Interviewer: The target is the bacterial killer suppression protein HigA: MEIDFLIAKDKVFFEDFKQVTKTCGPENSKKLKNRLDDLDAAQSMEDMRKLPGHWEELKNKRAGQFSARLHGGMRLIVMPQKHPPPTKPDGGLDWSAIDSIYIVEMVDYHD

The starting minibinder is: MTKEEFLELLASWVLVPSDQEKSYEQWLRVVKMLKERGFSDEEIEVSLPEFLVKVPEMAAGQMTEEDFVDEVDRRLRQ

A model of the two together, with the target as the first chain:
Amino acid sequence: MEIDFLIAKDKVFFEDFKQVTKTCGPENSKKLKNRLDDLDAAQSMEDMRKLPGHWEELKNKRAGQFSARLHGGMRLIVMPQKHPPPTKPDGGLDWSAIDSIYIVEMVDYHD
Amino acid sequence: MTKEEFLELLASWVLVPSDQEKSYEQWLRVVKMLKERGFSDEEIEVSLPEFLVKVPEMAAGQMTEEDFVDEVDRRLRQ
């Protein structure tokens, strides 16, 4: 699917395997590469449900964003490029309608 | 960008209820702080989507304007 970076200069960092390894360690850099490759190959976020990383919608203050697991407490955060994001009648995100995303950030949930 | 353009983006990007006037004033202060750090207008504008993403956290007091500016500064210099 179409991938861009929420802060455009992050592309330089995220695509530099050596820099990511130096910053986050080799296991996180390997997982990050796998998650980005999977996103690139997928037709929509629906495809991510079947792939590694435990892709999930975030809630509350992060509503409208998705999370995938990397290594340890590290997560990759992405979101739809379209705003407001596509939703289902039940109010959840419509994963099959999301085929263009931003890479938002990596977040370390402890510790 | 105009205030009206900002408020339109805020309404479409931020899914939780927020004080729109307060968020606009925060953005103006963030712009000022980034200019003081030497960033160009173009560099500052590309950080607006990240600001919109962080509005709920800032409104809840979980992130300060300085925390946001420090993070964007780090990522823009990376």

Designer: All structures and outcomes here are computed predictions, and none has been checked by experiment.

Interviewer: How does the binder fare with L to F at positions 15 and 76?

Designer: That mutant is computed to be strongly unfavorable. In the parent, loop residue L15 rests against target A63 and P85, while L76 in helix 4 grazes target I7 and K9. The mutant has no reliable placement. The rings may be too bulky, but either mutation could be responsible.

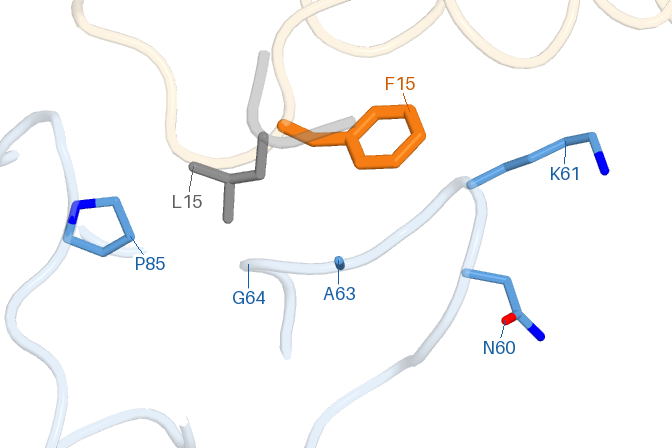
L to F at position 15, overlaid on the parent near target K61, A63 and P85, with the old side chain gray, the new orange and the target blue. These views use one predicted model apiece and draw its polar contacts as dashes; only those that persist from model to model count as bonds in the text.

Interviewer: What about W to G at position 13?

Designer: It is computed to be highly unfavorable. W13 in helix 1 lies against target L6, M79 and H83. Glycine removes that broad packing surface and can loosen a helix, which may be why no convincing complex emerges.

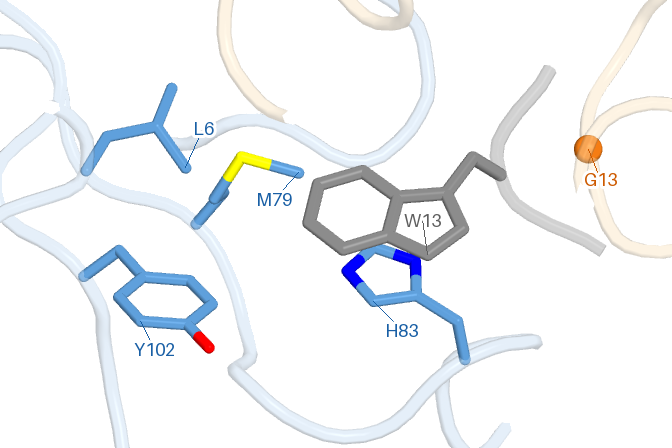
W to G at position 13, overlaid near target L6, M79, H83 and Y102.

Interviewer: And V to I at position 53?

Designer: The computed effect is about neutral, so valine stays. V53 in helix 3 meets target M79, and isoleucine also reaches L6 and V104. There seems to be room for another methyl group, but little reward for it.

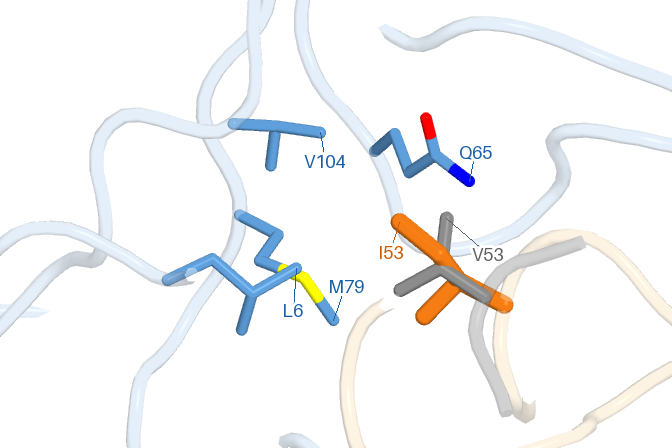
V to I at position 53, with target L6, M79 and V104.

Interviewer: Suppose E to L at position 43 comes with Q to I at position 78?

Designer: Together they are computed to be very unfavorable, and the placement becomes uncertain. E43 in helix 3 has no consistent target partner, while terminal Q78 leans on target F13. Both mutations replace polar groups with hydrocarbon, and their effects cannot be separated.

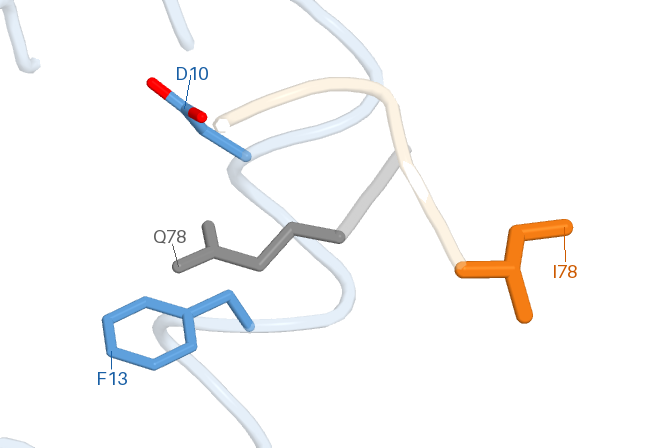
Q to I at position 78, overlaid near target D10 and F13.

Interviewer: What does L to Y at position 76 do?

Designer: This is computed to be sharply unfavorable, with no dependable binding mode. Since L76 only brushes target I7 and K9, lost contacts explain little. An aromatic ring may fit poorly here.

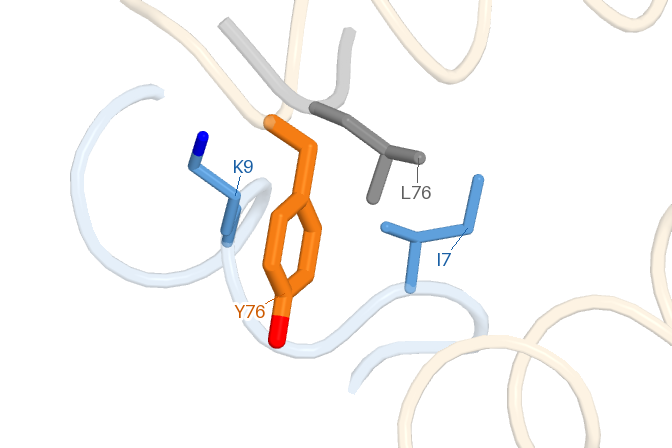
L to Y at position 76, beside target I7 and K9.

Interviewer: How about P to D at position 56?

Designer: Aspartate is computed to be strongly unfavorable. P56 in helix 3 sits against target K61. An acid could in principle pair with that lysine, yet the mutant cannot be placed with confidence. Proline's shape or backbone constraint probably matters more.

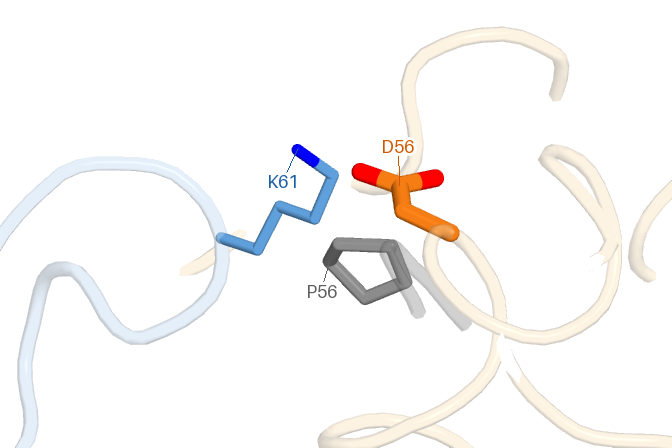
P to D at position 56, overlaid near target K61.

Interviewer: And Q to E at position 20, with Q to R at position 78?

Designer: The pair is computed to be unfavorable. Q20 in helix 2 makes no lasting target contact, and Q78 touches target F13. The mutant's placement is uncertain, so contacts do not explain the decline.

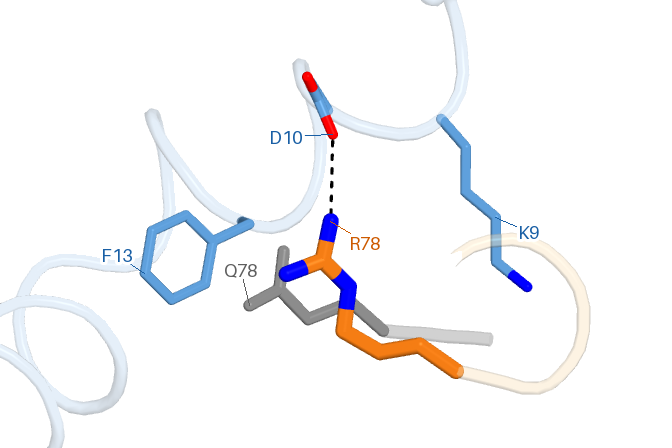
Q to R at position 78, with target K9, D10 and F13.

Interviewer: What happens with P to L at position 49 and E to L at position 57?

Designer: They are computed to be highly unfavorable, leaving no trustworthy complex. In helix 3, P49 meets target L6, while E57 lies along target K61 and forms a salt bridge with R62. Losing that bridge or reshaping the helix could each be responsible.

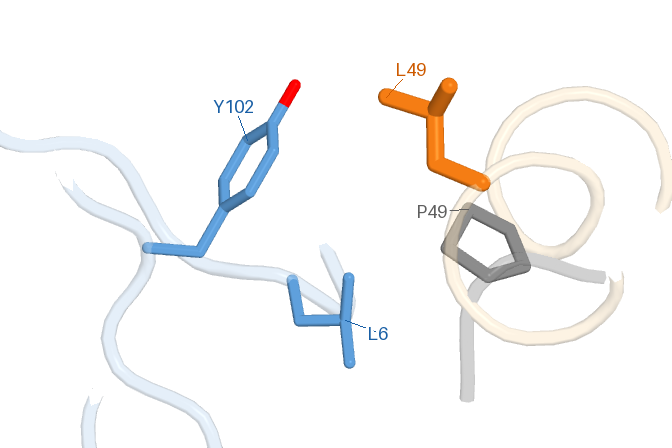
P to L at position 49, with target L6 and Y102.

Interviewer: What about Q to R at position 78 alone?

Designer: Alone it is computed to be favorable, and this mutant becomes the parent. Arginine keeps the packing against target F13 and adds a salt bridge to D10, so its long stem and positive tip both seem useful. That points to E20 as the liability in the earlier pair.

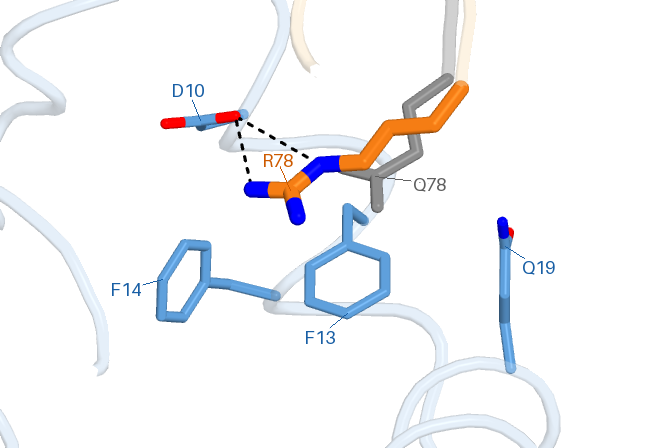
Q to R at position 78, with target D10, F13, F14 and Q19.

Interviewer: And V to Q at position 16?

Designer: Glutamine is computed to be very unfavorable, and the binder's position becomes doubtful. V16 only skims target N60 and K61, so contacts say little. Its branched side chain may help shape the binder's loop.

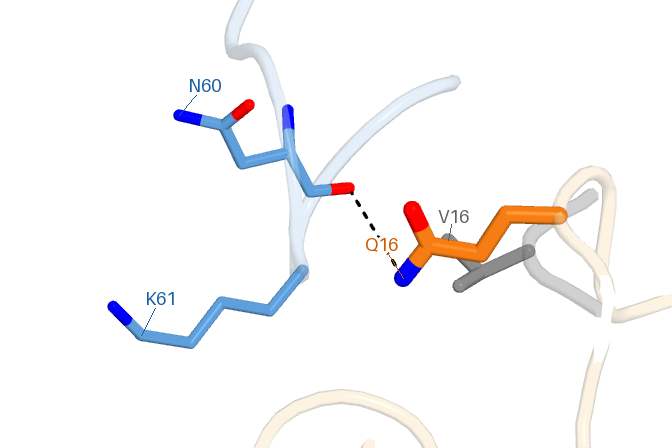
V to Q at position 16, beside target N60 and K61.

Interviewer: How does L to E at position 76 fare?

Designer: It is computed to be sharply unfavorable. Although L76 lies near target K9, an acid there yields no credible complex. With tyrosine also disfavored, I infer that both leucine's size and its nonpolar character matter, perhaps for the binder's own fold.

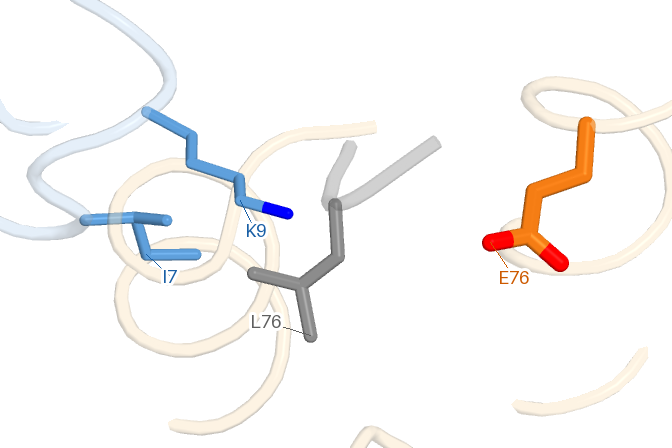
L to E at position 76, overlaid near target I7 and K9.

Interviewer: Suppose E to R at position 57 joins R to W at position 75?

Designer: That combination is computed to be strongly unfavorable, with no settled placement. E57 pairs with target R62, which an arginine would likely repel. R75 in helix 4 touches target I7, forms a salt bridge with D10 and hydrogen-bonds to the backbone of V104. Tryptophan lacks that charge, so either mutation could hurt.

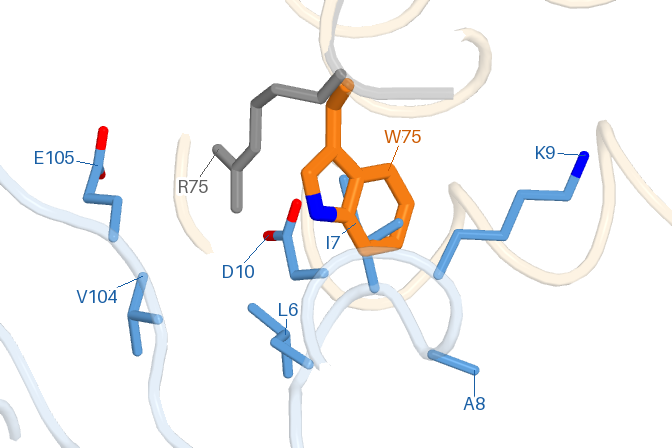
R to W at position 75, overlaid near target I7, D10, V104 and E105.

Interviewer: What about W to Y at position 13 with P to E at position 17?

Designer: This mutant is computed to be highly unfavorable, and its binding mode is unclear. W13 spans target L6, M79, H83 and Y102, which a smaller ring may cover poorly. P17 has no regular target partner but could stiffen its loop, so the cause stays open.

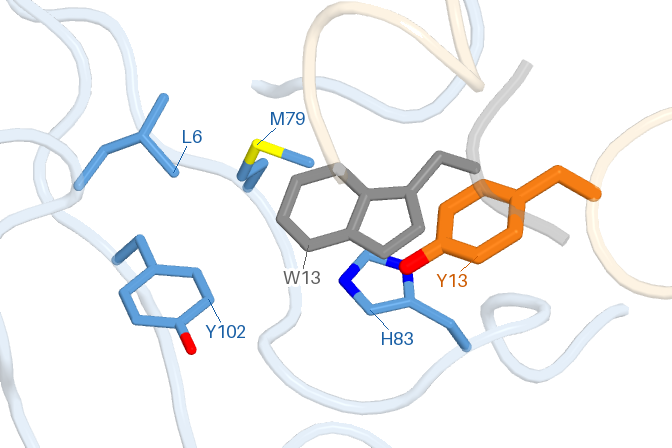
W to Y at position 13, with target L6, M79, H83 and Y102.

Interviewer: And V to G at position 46?

Designer: Glycine is computed to be favorable and is carried into the parent. V46 in helix 3 grazes target L6, and G46 grazes L6 and I7. Elsewhere, binder L76 gains a backbone hydrogen bond to target K9, while binder E43 loses the salt bridge it makes with K9 in the outgoing parent. Removing bulk may let the binder settle differently, though the local contacts hardly explain the gain.

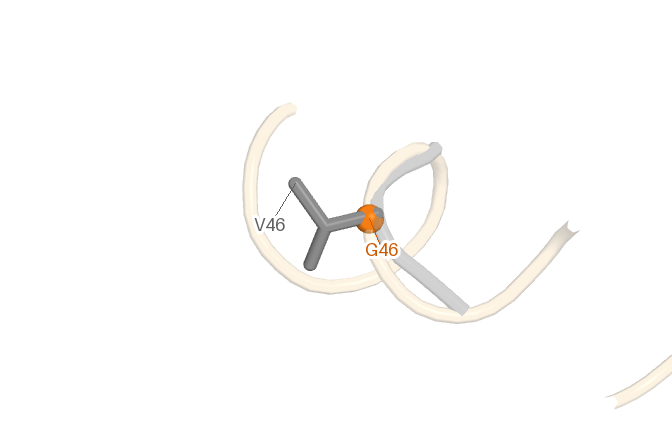
V to G at position 46, with no target residue close enough to draw.

Interviewer: What does R to H at position 75 do?

Designer: Histidine is computed to be very unfavorable, giving no reliable complex. Shorter and mostly uncharged, it probably cannot keep arginine's salt bridge to target D10 and hydrogen bond to the V104 backbone.

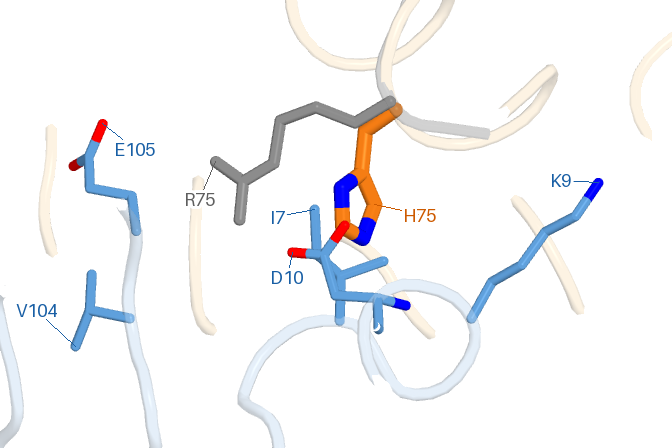
R to H at position 75, overlaid near target D10, V104 and E105.

Interviewer: How about S to L at position 12 with L to V at position 15?

Designer: Those are computed to be sharply unfavorable, and the placement is unresolved. S12 in helix 1 rests on target H83, and L15 on target P85. Leucine might crowd the first site, or valine might fall short of the second.

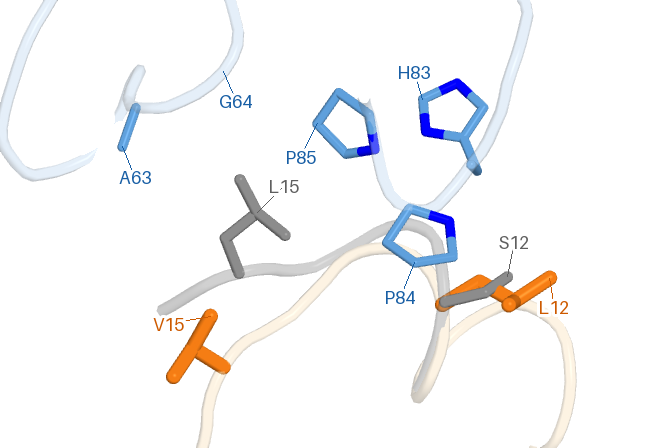
S to L at position 12 and L to V at position 15, overlaid near target A63, H83 and P85.

Interviewer: And L to M at position 15 with E to D at position 50?

Designer: The pair is computed to be strongly unfavorable, without a convincing fit. L15 touches target P85, while E50 in helix 3 lies against target L6 and I7, near the similarly charged E105. Aspartate keeps the charge with less packing surface, though the more flexible methionine could also contribute.

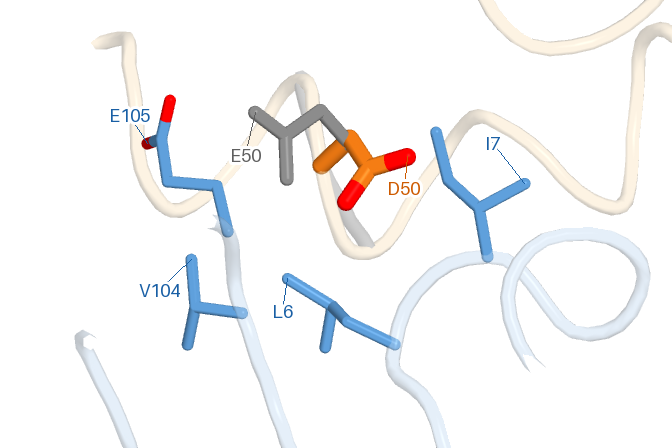
E to D at position 50, overlaid near target L6, I7 and E105.

Interviewer: What about E to L at position 50 with Q to D at position 62?

Designer: This mutant is computed to be strongly favorable and becomes the parent. L50 keeps the packing against target L6 and I7 without placing an acid near E105. In the loop, Q62 simply touches target K61, whereas D62 forms a salt bridge with it. Both plausibly help, but neither is tested alone. Binder L15 also regains target A63, and binder R75 pairs with target E105. In exchange, binder E57 loses its bridge to target R62, and binder A60 leaves target K61.

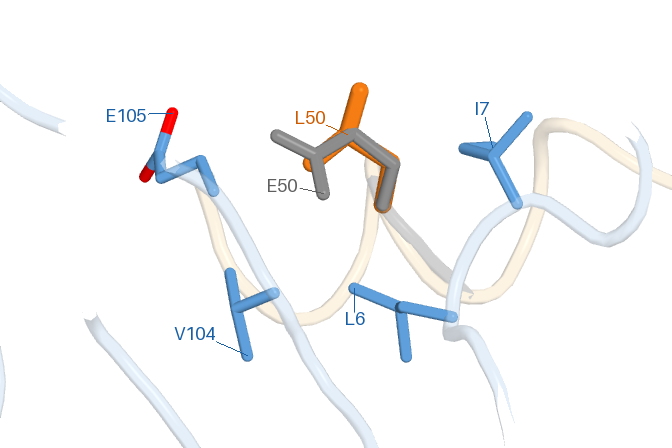
E to L at position 50, with target L6, I7, V104 and E105.

Interviewer: Which design is best overall?

Designer: The one carrying G46, L50, D62 and R78, computed to be far more favorable than the start: MTKEEFLELLASWVLVPSDQEKSYEQWLRVVKMLKERGFSDEEIEGSLPLFLVKVPEMAAGDMTEEDFVDEVDRRLRR

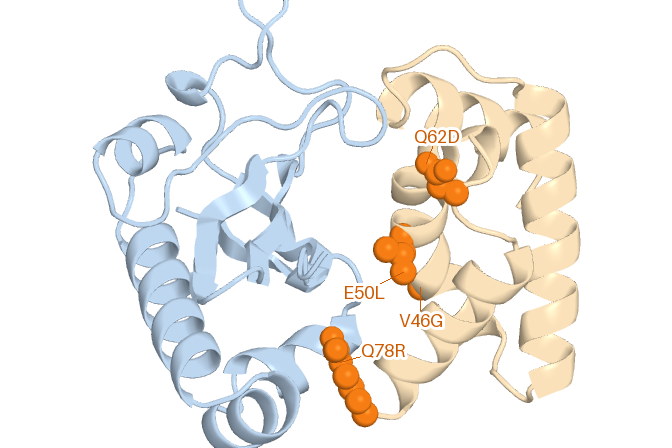
The final complex, with the target pale blue, the binder pale orange and side chains that differ from the start as orange spheres.

Interviewer: So what does this target want from a binder?

Designer: The predictions favor a nonpolar center: tryptophan at 13 across target L6, M79, H83 and Y102, leucine at 50 against target L6 and I7, and valine or isoleucine at 53. Around it they favor complementary charges, with arginines at 75 and 78 facing target D10, binder K54 and R75 meeting target E105, and aspartate at 62 beside target K61. The evidence for positions 50 and 62 is joint.

They also favor glycine at 46 and keeping binder V16, P56 and L76, despite their modest contacts. Keeping L15 looks prudent, though it only changes alongside other mutations. They disfavor shrinking W13, replacing R75, or putting an acid at 56 or 76, even with a target lysine nearby.